Designing a minibinder for a Corynebacterium carboxymuconolactone decarboxylase-like protein

The target is a carboxymuconolactone decarboxylase-like domain-containing protein from Corynebacterium.

Target sequence: MTPRHVPKEIIEMFYPPMQFLRDNTDPDHAHLVCVRATAVNGCPVCTAIHRRNAREHGWSEDYILKVEQWTRHAREFSETEALVLELADALTELEDTPESLSEDLWERATEAFGEEYVRALIVGAVGVNSYNRLGIAFQQDPKKVLRVTEFDLVPAEER

Starting binder: GITLEQSQEVMRRLGQPEFEELAAQLRQARRDGDPERAARLERRIRRFLSGFRPILYFIFADDD

Structure prediction before any mutation:
């Protein structure tokens, strides 16, 4: 699989939804959305990125795998965690119908979180789905994630 | 890996002025010889940057 070039300006167009998610939701919920949607879409580079972010947040490898396959482990999630995962799935696996995000789910989610929070979860799901498509379309290499995105915080003047 | 200076350049383009302040505070903590403050700032900076990991990956993967 040969990576395809994408100008950074194009990639930068999609960051605001991800920022909105992070600024307006609990970090655990943001990771639930990103890890689950990515698993459903099967983006290899995105999987590497979001697994790394989840590990750095403090999630165990076992928990990450359970989130990725949450419907097989539904009883292991709290009611609010399950609502977040249901929203991620509804926005990722769209049906050929305007009712793909059901009234029942909308009402349960807004009762639990309020509409502003639910909007942030939805915007985040759309954002990560967009990055999943970019990673797939441009055939980005998952093996580079750890090396490329390692952060070196030693200032140049101290080297 | 991605250097602090490279991160600052990207965060400026993305309109994230908080990052400049964090970077300056980290440099100051190191100049002051305050390793505990430096470590706390490093954790904050890593968490901040991890939120941009997809963008940072795409930007710097081609330079690899």
């Amino acid at each position: 699989m040969t990576p395809r070039h994408v100008p950074k300006e194009i990639i930068e167009m999609f960051y605001p939804p991800m920022q909105f998610l992070r600024d307006n939701t609990d970090p655990d919920h943001a990771h639930l959305v990103c890890v689950r949607a990515t698993a459903v879409n099967g983006c290899p580079v995105c999987t590497a990125i979001h697994r790394r972010n989840a590990r750095e947040h403090g999630w165990s490898e076992d928990y990450i795998l359970k989130v990725e396959q949450w419907t097989r482990h539904a009883r292991e999630f709290s009611e609010t965690e399950a609502l977040v995962l249901e929203l991620a799935d509804a926005l990722t696996e769209l049906e050929d119908t305007p009712e793909s995000l059901s009234e029942d789910l909308w009402e349960r989610a807004t009762e639990a979180f309020g509409e502003e929070y639910v909007r942030a979860l939805i915007v985040g799901a759309v954002g990560v789905n967009s990055y999943n498509r970019l990673g797939i379309a441009f055939q980005q290499d998952p093996k580079k994630v750890l090396r490329v995105t390692e952060f070196d915080l030693v200032p140049a003047e101290e080297r | 890996g991605i250097t602090l200076e490279q991160s600052q350049e990207v965060m400026r383009r993305l309109g994230q002025p908080e990052f400049e302040e964090l970077a300056a505070q980290l440099r100051q903590a190191r100049r002051d010889g305050d390793p505990e403050r430096a470590a706390r700032l490093e954790r904050r900076i890593r968490r901040f940057l991890s939120g941009f990991r997809p963008i940072l990956y795409f930007i710097f993967a081609d330079d690899d």

Every structure and binding effect here comes from computation, not from measurement.

What does R53T do to the binder's affinity for the target? Prediction: nothing meaningful. The binder's Arg53, in its third helix, forms a salt bridge with target Glu56, packs on Phe151 and lies near the like-charged Arg52. Threonine gives these up while still touching the target's Ile49 and Thr149 and hydrogen bonding to Asn53. Relief from repulsion may offset the lost attraction. The starting binder remains the template, meaning the best design so far, on which each trial is built.

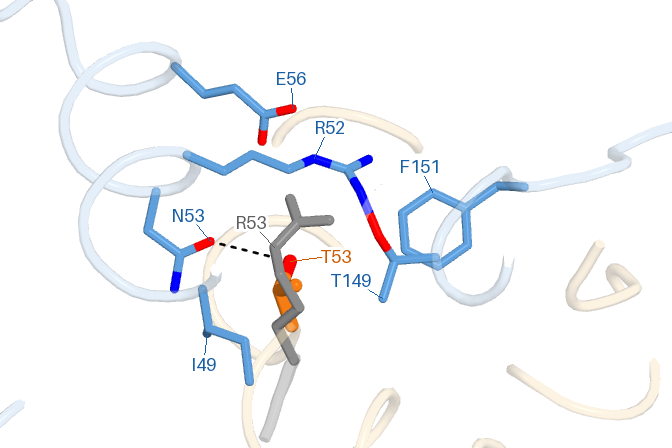
R53T near target Ile49, Arg52, Asn53 and Glu56, with the old side chain gray, the new one orange and target residues blue. Dashes in these pictures mark polar contacts in a single prediction; only those that persist from model to model count as bonds in the text.

How does E5L affect affinity? Prediction: it reduces it sharply. In the template's first helix, Glu5 rests on target Ala156 and hydrogen bonds to its backbone, despite the negative Glu157 nearby. The leucine variant has no reliable bound structure to inspect. Glutamate's hold on this stretch may be worth more than the repulsion costs, and the template keeps it.

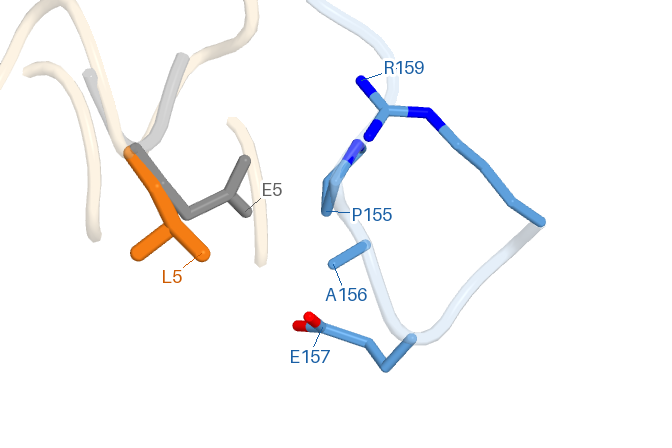
E5L laid onto the earlier design's pose, near target Pro155, Ala156 and Glu157.

How does I55V alter the interaction between binder and target? Prediction: the interaction is enhanced. Ile55, in the binder's third helix, packs against target Ile11 and Tyr15. Valine, one carbon smaller, lies against Ile11 and Glu12 instead. It may fit more comfortably while still supplying a branched, nonpolar surface, though the contacts alone do not settle this. The change enters the template.

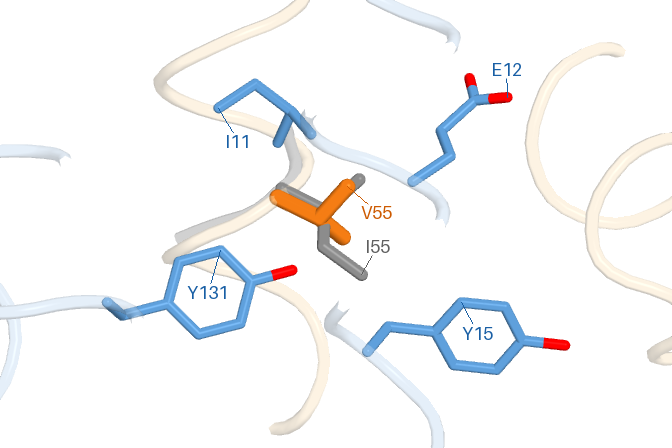
I55V among target Ile11, Glu12, Tyr15 and Tyr131.

Would V55A help or hurt the interaction? Prediction: it would hurt a great deal. Where the binder's valine sits against target Ile11 and Glu12, alanine only grazes Ile11, Tyr15 and Tyr131. A lone methyl group probably leaves the space underfilled. Taken with isoleucine, this suggests a site with a preferred size, and Val55 stays.

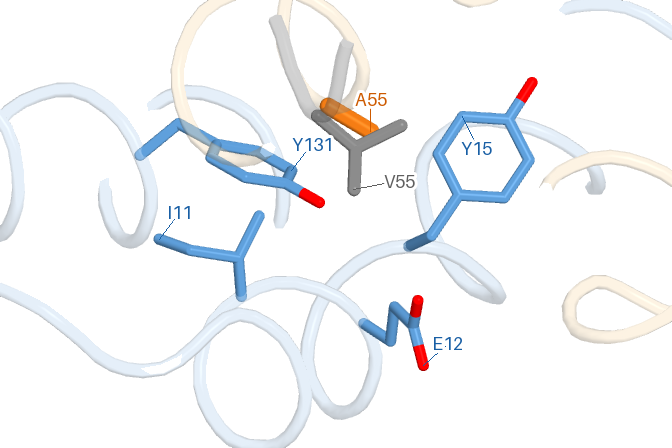
V55A beside target Ile11, Glu12, Tyr15 and Tyr131.

Does L56D affect how the binder binds? Prediction: it seems to, as binding weakens severely. The binder's Leu56, next along the same helix, packs on the ring of target Phe151. With aspartate, no convincing complex emerges. A short, charged side chain is costly to take out of water and is probably a poor partner for that ring. The template retains leucine.

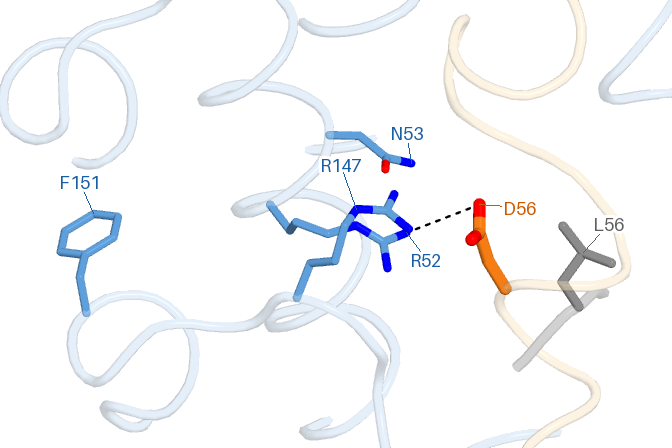
L56D with target Arg52, Asn53, Arg147 and Phe151.

What does R27V+F60M do to affinity? Prediction: it lowers it greatly. Arg27, in the binder's second helix, lies on target Pro155 and forms a salt bridge with Glu157, while Phe60, in the third, only brushes target Val148. The variant cannot be placed on the target with confidence. Valine lacks arginine's reach and charge, which makes it a suspect, but the paired changes cannot be judged separately. Neither is kept.

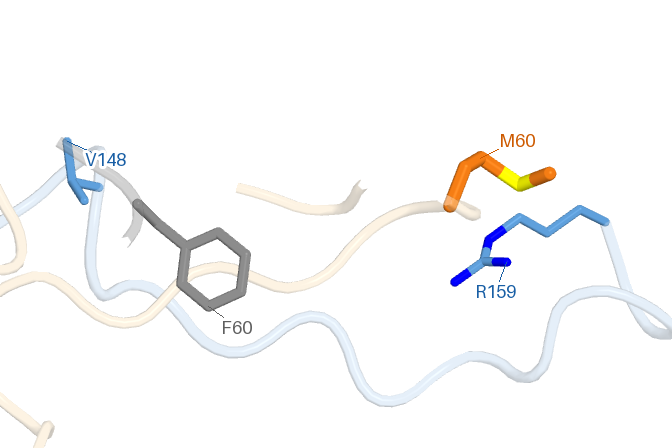
F60M laid onto the earlier design's pose, near target Val148 and Arg159.

Where does R46L leave affinity for the target? Prediction: much reduced. The binder's Arg46, in the third helix, packs on target Leu153 and hydrogen bonds to the backbone of Phe151. Leucine offers a greasy surface, but its side chain cannot make that bond. The variant's binding arrangement is too uncertain to read, so a lost backbone anchor is only an inference. Arg46 stays.

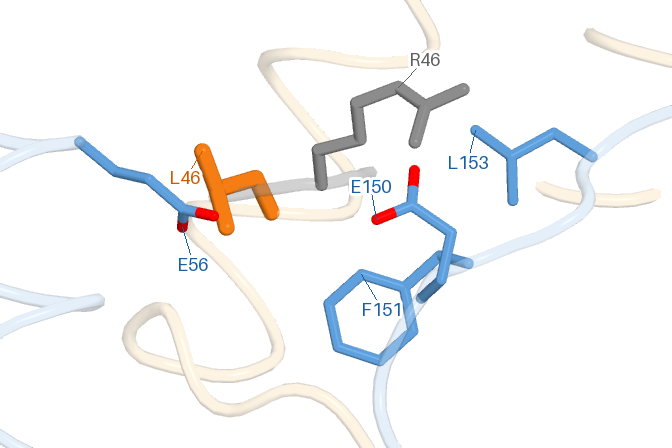
R46L laid onto the earlier design's pose, near target Glu56, Phe151 and Leu153.

How does L14F alter the interaction? Prediction: it strengthens it. Leu14, in the binder's first helix, touches target Glu12 and Tyr15, and its backbone hydrogen bonds to Tyr15. In this model phenylalanine contacts only Glu12, while the binder's Arg30 trades a hydrogen bond to target Leu153 for a salt bridge with Glu158. The broader ring may cover the surface better, but the contacts do not clearly explain the gain. Phe14 joins Val55 in the template.

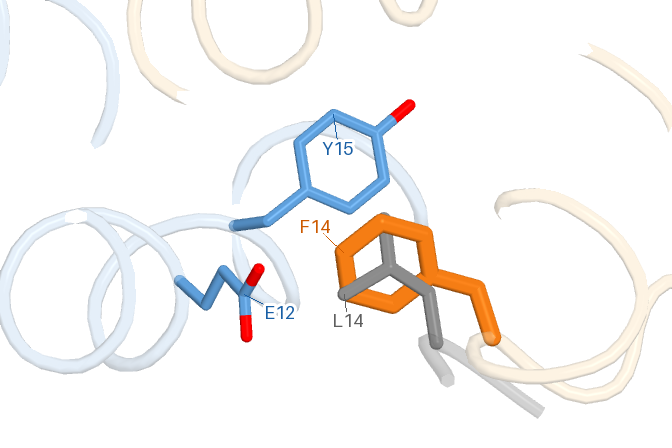
L14F next to target Glu12 and Tyr15.

Would F58Q help or hurt? Prediction: it would hurt badly. Phe58, late in the binder's third helix, packs among target Val6, Ile11 and Gln140. Glutamine keeps Ile11 and hydrogen bonds to Gln140 but lets go of Val6, and the binder's Glu5 also loses its hold on target Ala156. A polar amide seems a poor substitute for a ring in this largely nonpolar spot. The template is unchanged.

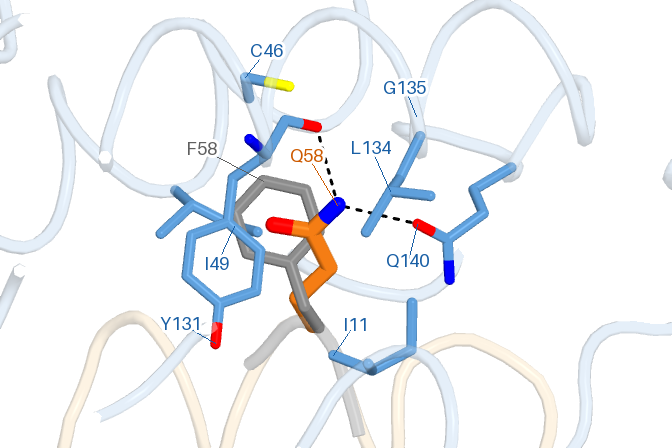
F58Q with the old binder laid onto the new pose, near target Ile11, Tyr131, Leu134 and Gln140.

Does E5Q make a difference to binding? Prediction: it seems to, as binding weakens. Glutamine has nearly the shape of the binder's Glu5 and no charge to repel target Glu157, yet it finds no lasting contact in place of the one with Ala156. The binder's Arg27 also comes away from target Pro155 and Glu157. Since both leucine and glutamine fall short, the carboxylate itself may matter, perhaps as the stronger hydrogen bond acceptor. Glu5 remains.

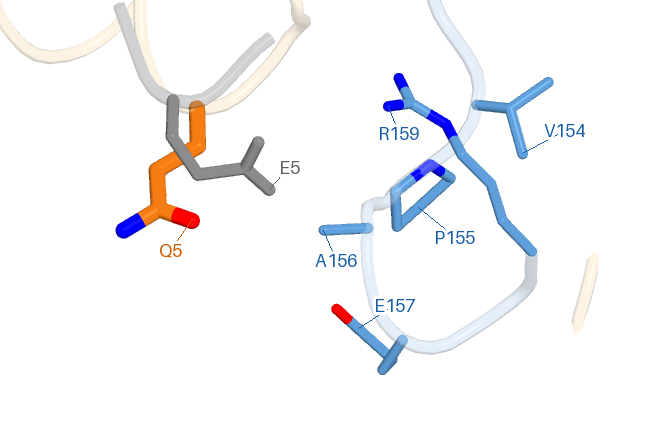
E5Q near target Pro155, Ala156 and Glu157.

What does R30Y+G51F do to affinity? Prediction: it raises it. In the binder's second helix, Tyr30 gives up arginine's salt bridge with target Glu158 but still packs on that residue and Pro155, and adds Val154. In the third helix, Gly51 offers only a backbone hydrogen bond to target Arg22, whereas Phe51 packs on Arg22, Ala30 and His31. The binder's Gln16 also gains a hydrogen bond to target Arg22. Both rings plausibly bury more surface, though neither can be credited alone. The pair goes into the template.

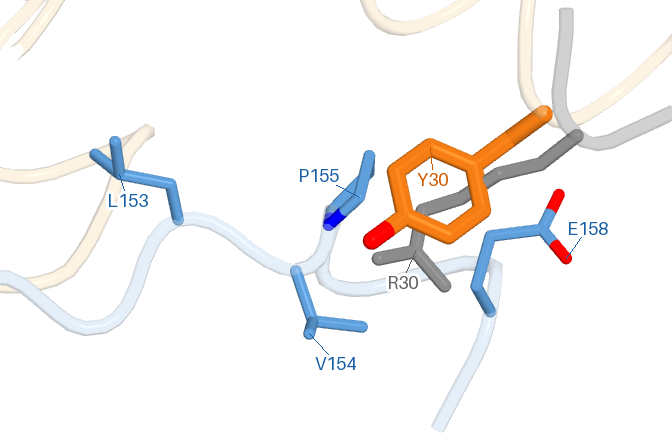
R30Y beside target Val154, Pro155 and Glu158.

How does Y57F affect affinity? Prediction: it leaves it about the same. Tyr57, in the binder's third helix, hydrogen bonds to target Gln140 and packs on it and on Val145, Val148 and Thr149. Phenylalanine loses the bond but keeps that packing and also touches Lys144. The ring appears to matter more than its hydroxyl. With nothing gained, the template keeps tyrosine.

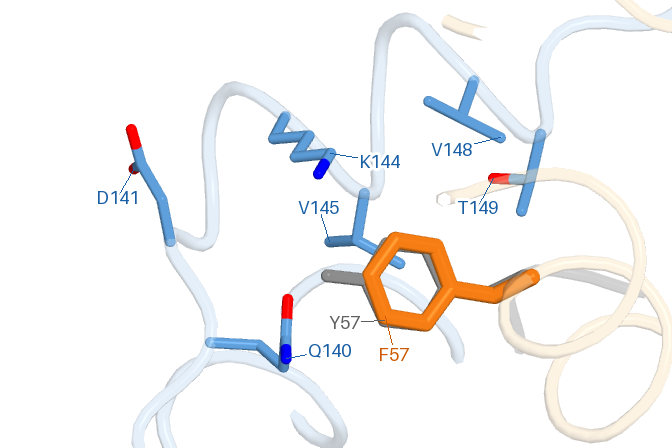
Y57F among target Gln140, Lys144, Val145, Val148 and Thr149.

How does I45L+L49Q alter the interaction? Prediction: the interaction is diminished. Both positions lie in the binder's third helix and keep their partners, with residue 45 on target Leu153 and residue 49 on Phe151. Further along, the binder's Val55 and Phe58 lose touch with target Tyr131. Glutamine may be too polar for the Phe151 ring, or leucine's different branching may shift the helix, and this trial cannot tell which. Both changes are dropped.

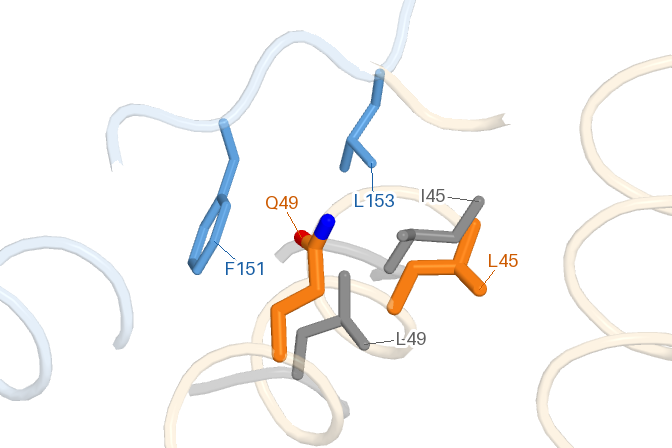
I45L+L49Q against target Phe151 and Leu153.

Would R53T help or hurt on the current template? Prediction: neither, really. As before, the binder's threonine keeps target Ile49 and Thr149 while shedding both the Glu56 salt bridge and the repulsion from Arg52. This time the hydrogen bond to Asn53 goes too. Similar outcomes on two templates suggest that arginine's many contacts add little net benefit. Arg53 stays.

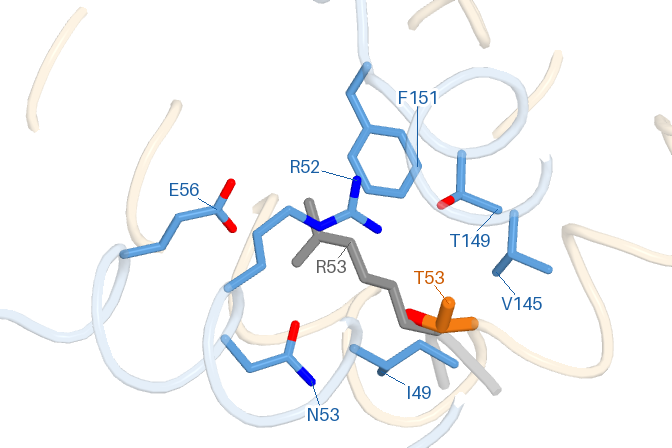
R53T with target Ile49, Arg52, Asn53, Glu56 and Thr149.

Does P54T affect how the binder binds? Prediction: it doesn't appear to. Pro54, in the binder's third helix, packs on target Ile49 and Tyr131, and threonine holds only Tyr131. Proline's rigid ring therefore seems dispensable here, at least when another compact side chain replaces it. The template carries on with proline.

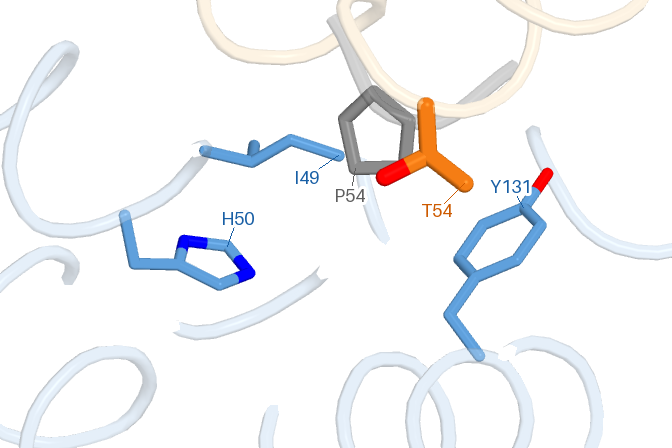
P54T near target Ile49, His50 and Tyr131.

What does R31K do to affinity? Prediction: it holds steady. Arg31, in the binder's second helix, makes only glancing contact with target Glu158, and so does lysine. Exchanging one long, positive side chain for another at the edge of the interface would be expected to matter little. The change is not adopted.

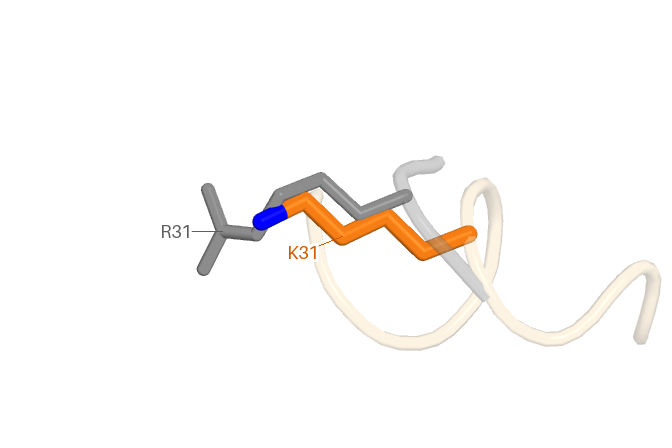
R31K, with no target residue close enough to be drawn.

The best design overall carries L14F+R30Y+G51F+I55V. Its predicted binding is far better than the starting binder's, and its interface is modelled with confidence.

Final binder: GITLEQSQEVMRRFGQPEFEELAAQLRQAYRDGDPERAARLERRIRRFLSFFRPVLYFIFADDD

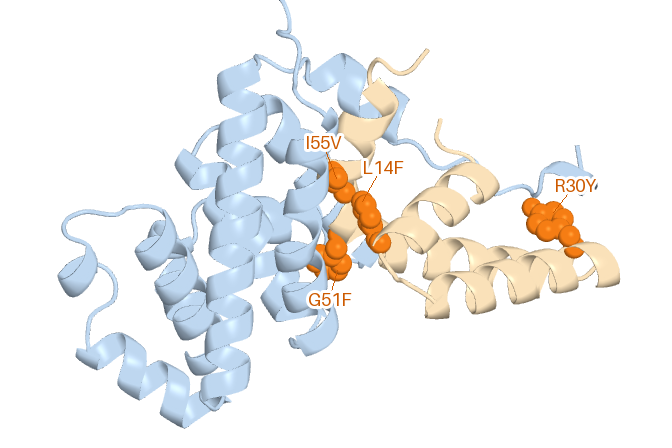
The whole final complex, with the target pale blue, the binder pale orange and the side chains that differ from the start shown as orange spheres.

The predictions favor a binder whose third helix presents nonpolar side chains to two parts of the target. Around the target's Val6, Ile11, Tyr15 and Tyr131, they favor valine at binder position 55, ahead of isoleucine and well ahead of alanine, with phenylalanine at 58 and, close by, at 14. On the target's Phe151 and Leu153, they favor keeping the binder's Leu56 and the pair Ile45 and Leu49. Aromatic rings at binder positions 30 and 51 are favored together, covering the target's Val154 and Pro155 and the patch at Arg22.

Polar anchors on the target's backbone also appear valuable, with the binder's Glu5 reaching Ala156 and its Arg46 reaching Phe151. The binder's Arg27 is prudent to keep, though it was never changed alone. Binder position 57 accepts tyrosine or phenylalanine, and 31, 53 and 54 tolerate the replacements tried. The predictions argue against shrinking position 55 too far, putting charged or polar groups at 56 or 58, and giving up the charged residues that grip the target's backbone.